# A minibinder against scorpion phospholipin

The starting design is an 88-residue minibinder that lays its N-terminal loop along the target, the scorpion phospholipase A2 phospholipin, and leans two helices against it.

Target: MVDLARRCSGSTEGRFLMWECTKWCGPGNNAKCESDLGPLEADKCCRTHDHCDYIASGETKYGITNYAFFTKLNCKCEEAFDRCLTEAYNKEEKESAKSSTKRLQNFYFGTYSPECYVVTCNSKRSGRDAGCENGVATWKKSYKD

Starting binder: MFAAIDRRMAREIRESGESASELAEQLKALFRRYRRLKRDPSASAAELQEARKEALIAAFQFVVKSGGKMSPSEDRLLERVSDAFRNQ

In silico complex, binder last:
Amino acid sequence: MVDLARRCSGSTEGRFLMWECTKWCGPGNNAKCESDLGPLEADKCCRTHDHCDYIASGETKYGITNYAFFTKLNCKCEEAFDRCLTEAYNKEEKESAKSSTKRLQNFYFGTYSPECYVVTCNSKRSGRDAGCENGVATWKKSYKD
Amino acid sequence: MFAAIDRRMAREIRESGESASELAEQLKALFRRYRRLKRDPSASAAELQEARKEALIAAFQFVVKSGGKMSPSEDRLLERVSDAFRNQ
């Protein structure tokens, strides 16, 4: 069996700084394709999170403007990310992987703690708040707000 | 995580040869500067946001390079940074 520490120790040529044993948990991604995942279960969570609806720095969308340096995401996506990381934590068998996952989760929601937005759609047909083009959004300090 | 950062910005957050201890010192300095600017009524919102960005990038680099093994003093540093940002 290949343990997590042995598989993750050799990163020397990555283009972007990523969380250990991941291809998607950091700025951008180091994945060759959508199915390319590192061994940490949380990497699946980061991949999904990287595909969320977002408002770029300086962009106006849904009637609100992101004046911050980093992208801001829909609050439902942030909540899903937090829950996914909890599930990934529970799924990991090795203590080192559990610890790494908890530190990732704590860094993102504890240290970074981004604002997110909630979209109210004008169309009752959607049922999907994220990605509603005619929607109007408000900022929240966090998805828990 | 940090999705949609363009390639120019992602290059600034690439792997480097700096050690965890060097990154911890950088984080301390950047966090100290952030706190000074936050208390300064003449500091612009843009200056404060830039300082917050720099401290956050340094915190990310530090946590990744520490490999998940932080001393008690390093844990306290990250906790102080987290508390300050959470109250934004």

The binder's Met1 sits against target Cys25, Leu104 and Tyr108, and its Phe2 against Gly26, Pro27 and Phe107. Helix 2 spans the target's Phe69, Phe70, Phe107 and Trp19, while helix 3 meets its Thr111.

All structures here are computed, and every verdict on binding comes from a prediction rather than a measurement. Each mutant is built on, and compared with, the best design so far, called the template.

## 1. E50R + L56I

This mutant is a better predicted binder and becomes the template. Binder Glu50 has no steady contact, whereas arginine lies against target Phe69, and neighbouring Gln49 joins it there. Binder Ile56 keeps target Phe70 and Tyr112 but gives up Thr111. Fuller cover of the Phe69 ring may be the benefit, though the changes are not tested separately.

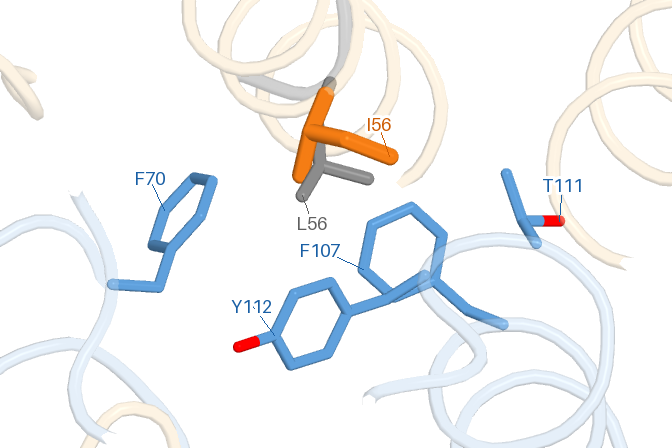
L56I beside target Phe70, Phe107, Thr111 and Tyr112, with the old side chain gray, the new one orange and target residues blue. Only one of the repeated predictions is pictured each time, with dashes for its possible hydrogen bonds; only those that persist from model to model count as bonds in the text.

## 2. R14M + V64D

Predicted affinity is much lower, and the pose shifts. Binder Met14 finds target Phe16, but in helix 2, Asp64 loses valine's packing on target Trp19. The binder's Phe2 also leaves Pro27, Phe70 and Tyr112 of the target. A carboxylate is probably a poor substitute on this hydrophobic patch.

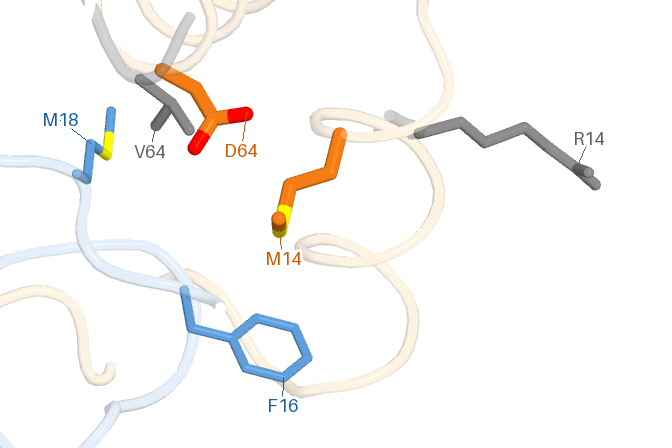
V64D and R14M near target Phe16 and Met18, with the old binder laid onto the new pose.

## 3. K53L + R86E

The pair is predicted to destabilize the complex greatly. Binder Lys53 reaches target Phe69 and Phe70; leucine, in a shifted pose, reaches only Phe70. In helix 3, Arg86 donates a hydrogen bond to the backbone of target Gly110, which glutamate cannot do. Either loss could matter.

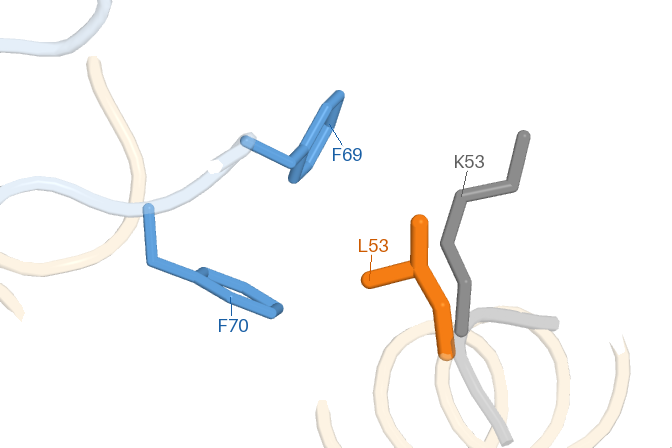
K53L near target Phe69 and Phe70, with the old binder laid onto the new pose.

## 4. A4V + K53A

Predicted affinity rises, and both changes are carried forward. Binder Ala4 has no steady partner, but valine reaches target Tyr54 and Thr71, and adjacent Ile5 gains Phe70. Binder Ala53 still touches target Phe69 and Phe70, so a methyl group seems enough there, while the loop may profit from the added bulk.

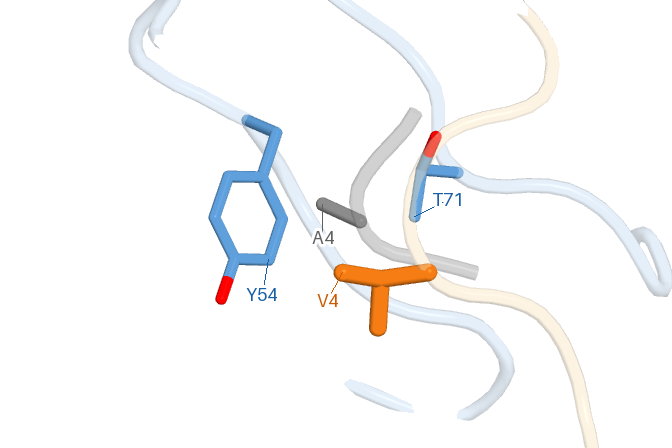
A4V with target Tyr54 and Thr71.

## 5. F2W + L78F

Predicted binding is essentially unchanged, so the template stays. Binder Trp2 keeps phenylalanine's partners and adds a backbone hydrogen bond to target Gly28. In helix 3, Phe78 packs against target Phe107 and Thr111, where leucine only grazes the latter. Binder Met1, however, loses target Cys25 and Leu104, perhaps cancelling the gains.

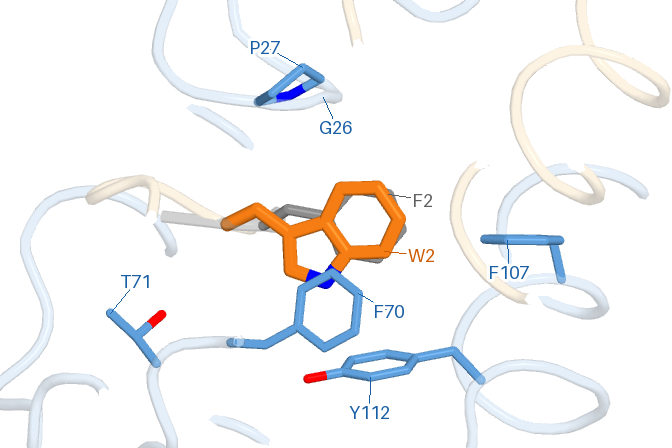
F2W among target Gly26, Pro27, Phe70, Thr71, Phe107 and Tyr112.

## 6. M1F + F2W + E18L

These changes are predicted to stabilize the complex, making this the new template. Binder Phe1 keeps methionine's packing partners, adds target Gly26 and Phe81, and hydrogen-bonds through its backbone to His49 as well as Asp50. Binder Trp2 again bonds to target Gly28, while position 18 has no steady contact before or after. Since F2W brings no net gain alongside L78F, a better-filled pocket at position 1 is the likeliest explanation, though unproven.

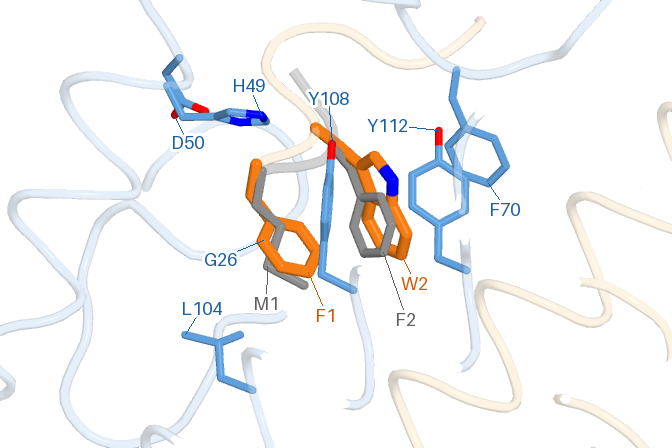
M1F and F2W with target Gly26, His49, Asp50, Phe70, Leu104, Tyr108 and Tyr112.

## 7. F60L + G68W + R86S

The result is a far poorer predicted binder. Binder Leu60 retains target Leu17, Trp19 and Phe107 but loses Gly26, and Trp2 loses its backbone bonds to target Gly26 and Gly28. Binder Ser86 drops the bond to target Gly110. Trp68, replacing a barely engaged binder glycine, reaches target Glu20 and Ser100, apparently without making up for these losses.

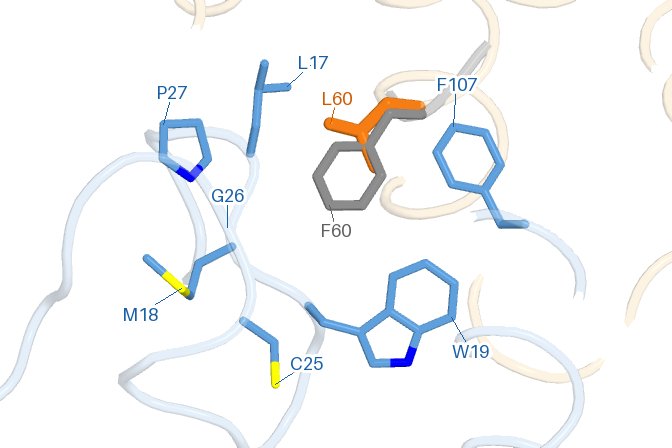
F60L among target Leu17, Met18, Trp19, Cys25, Gly26, Pro27 and Phe107.

## 8. R8K + F85W

Predicted affinity falls. Binder Arg8 rests on target Phe69, whereas lysine, lacking the flat guanidinium group, finds no steady contact. The loop also loses backbone bonds to target Phe69 and Thr71. Binder Trp85 engages target Thr111 more than phenylalanine does, but the loosened loop seems to count for more.

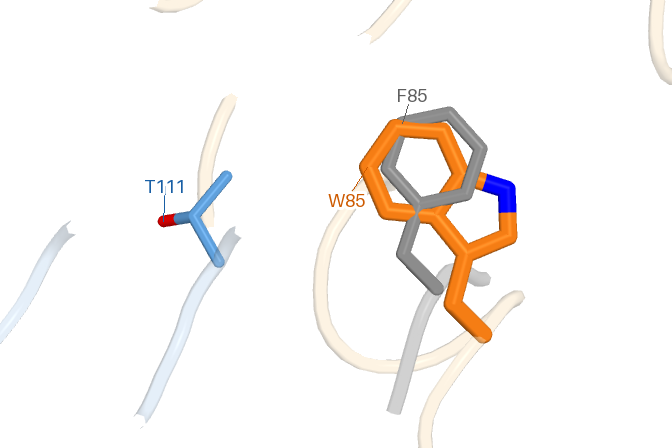
F85W beside target Thr111.

## 9. R52V + F60N

This mutant is a much poorer predicted binder, with no reliable pose from which to read new contacts. In the template, binder Arg52 only brushes target Tyr112, while Phe60 lies among Leu17, Trp19, Gly26 and Phe107. Putting a small polar amide in that nonpolar site is the more plausible cause.

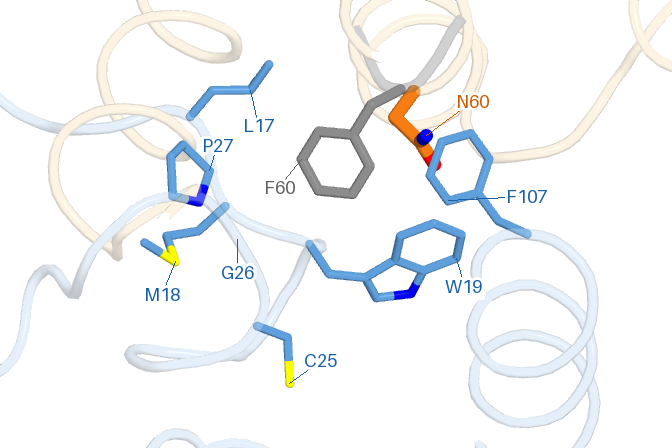
F60N laid onto the earlier design's pose, near target Leu17, Trp19, Gly26 and Phe107.

## 10. W2I + R14W

Here predicted affinity is lower. Binder Ile2 picks up target Tyr108 but loses packing on Gly26 and Pro27 and the bond to Gly28, suggesting that a broad ring fits better. Binder Trp14 spreads over target Arg15, Phe16 and Leu17, at the price of arginine's hydrogen bond to the backbone of target Gly14.

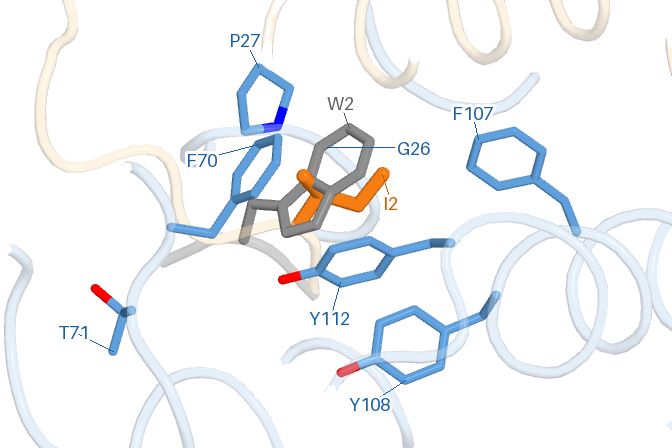
W2I with target Gly26, Pro27, Phe70, Phe107, Tyr108 and Tyr112.

## 11. I13V + F85R

The complex is predicted to be strongly destabilized. Binder Val13, one carbon shorter, keeps target Pro27 but loses Phe16. Binder Arg85 gains bonds to the backbone of target Tyr112 and Ser113, yet the N-terminal loop loses bonds to His49, Gly26 and Thr71. The local changes alone do not explain so large a drop.

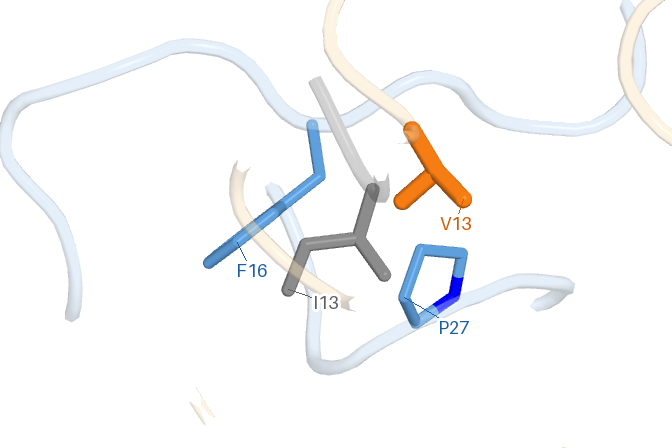
I13V beside target Phe16 and Pro27.

## 12. F1V + V4Q + R86S

Together these give a poorer predicted binder. Binder Val1 no longer reaches target Leu104 or Phe107 and loses the His49 bond, so it probably underfills the pocket. Binder Gln4 touches target Tyr54 and Thr71 but lacks valine's backbone bond to Thr71, and Ser86 again forfeits the bond to target Gly110.

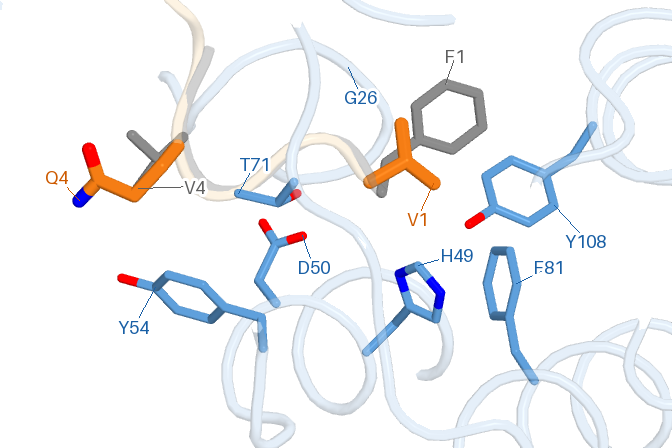
F1V and V4Q with target Gly26, His49, Asp50, Tyr54, Thr71, Phe81 and Tyr108.

## 13. F1W + A59E + F85N

Predicted affinity drops sharply. Binder Trp1 keeps phenylalanine's packing and adds target Cys46, but the loop's bonds to His49 and Thr71 disappear. Binder Glu59 and Asn85, replacing residues that hardly engage the target, both hydrogen-bond to its Thr111. The indole may be too large, or the charge unwelcome beside target Phe107.

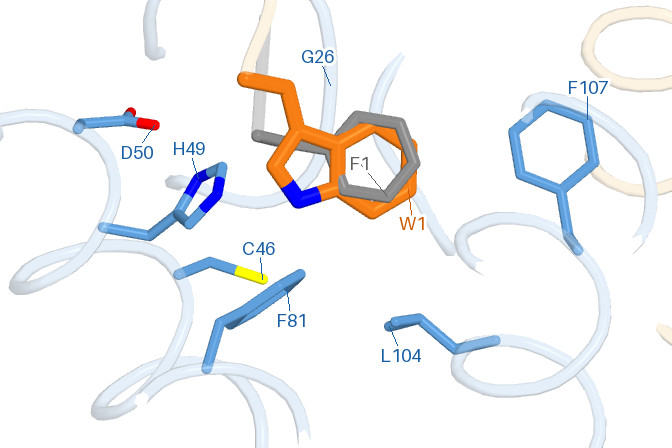
F1W among target Gly26, Cys46, His49, Asp50, Phe81, Leu104 and Phe107.

## 14. A59T + Q61S

The predicted stability of the complex hardly moves, and the template is retained. Binder Thr59 packs against target Phe107, which alanine only skims, and Ser61 touches target Leu17 as glutamine does. Both helix 2 positions appear to tolerate small neutral side chains.

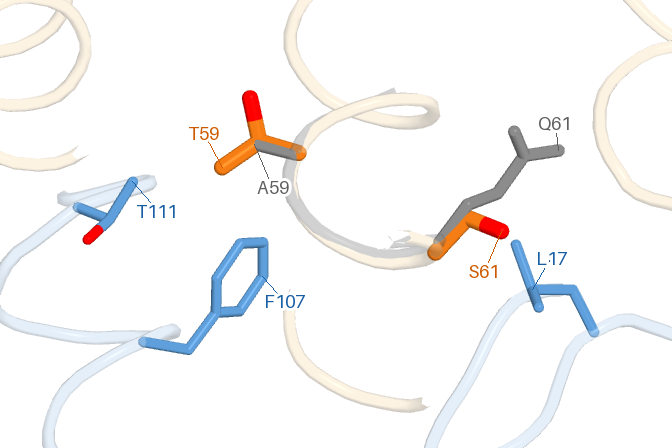
A59T and Q61S near target Leu17, Phe107 and Thr111.

## 15. I57P + V81I

These changes lower predicted affinity. Binder Pro57 still touches target Phe70, and position 81 stays marginal to target Thr111. Proline lacks the amide hydrogen that a helix needs, so it may distort helix 2. The binder's loop is disturbed too, with Phe1 losing its bond to target His49.

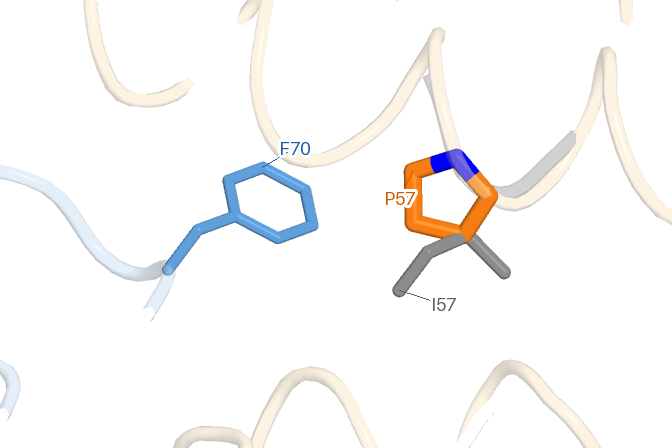
I57P beside target Phe70.

## 16. W2T + Q88L

The mutant is predicted to destabilize the complex. Binder Thr2 leaves all of tryptophan's partners, including target Pro27, Phe70 and Phe107, for His49, Asp50 and Leu73. Binder Leu88 gains a backbone bond to target Lys141, which probably cannot compensate for vacating that aromatic site.

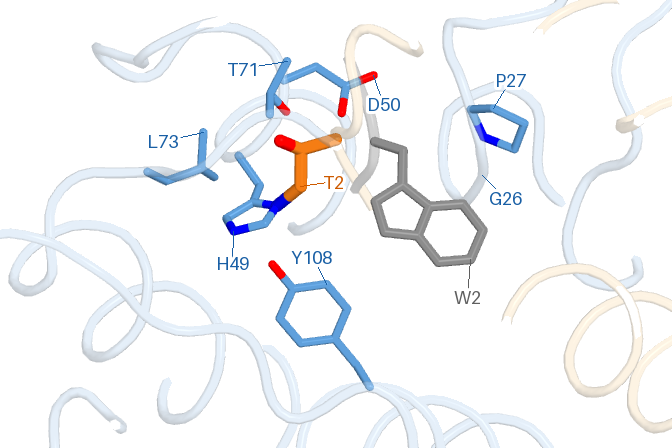
W2T with target Gly26, Pro27, His49, Asp50, Thr71, Leu73 and Tyr108.

## The best design and what the target wants

Mutant 6 is the best overall and a far better predicted binder than the start, with a confidently modelled interface. It carries M1F + F2W + A4V + E18L + E50R + K53A + L56I.

Final binder: FWAVIDRRMAREIRESGLSASELAEQLKALFRRYRRLKRDPSASAAELQRARAEAIIAAFQFVVKSGGKMSPSEDRLLERVSDAFRNQ

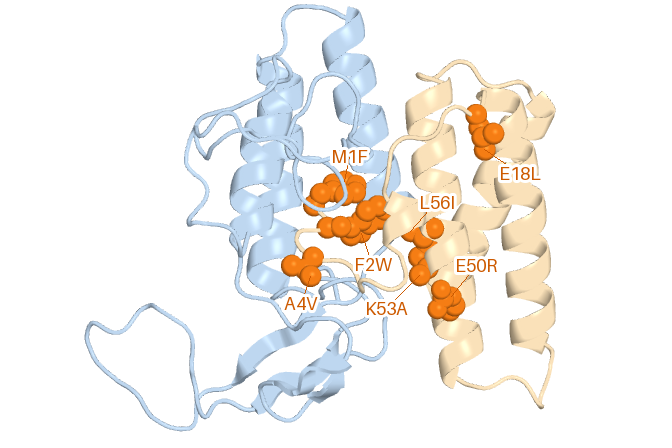
The final complex, with the target pale blue, the binder pale orange and side chains that differ from the start as orange spheres.

Because changes come in groups, preferences at single positions are inferences. The predictions favor an aromatic anchor at the binder's N-terminus: phenylalanine at position 1, against target Phe81, Leu104 and Tyr108, and tryptophan or phenylalanine at position 2, against Pro27, Phe70 and Phe107. The loop should keep its backbone bonds to target Gly26, His49, Asp50 and Thr71, with binder Val4 and Ile13 adding nonpolar packing.

On helix 2, they favor Phe60 and Val64 facing target Trp19, and Ala53, Ile56 and Ile57 facing target Phe70. Binder arginines suit positions 8 and 50, on target Phe69, and position 86, at the backbone of target Gly110.

Predicted binding is poorer in mutants that shrink binder positions 1, 2 or 60, enlarge position 1 to tryptophan, put polar side chains at 60 or 64, or place proline in helix 2. Extra contacts at the rim do not rescue designs in which the N-terminal loop loses its hold.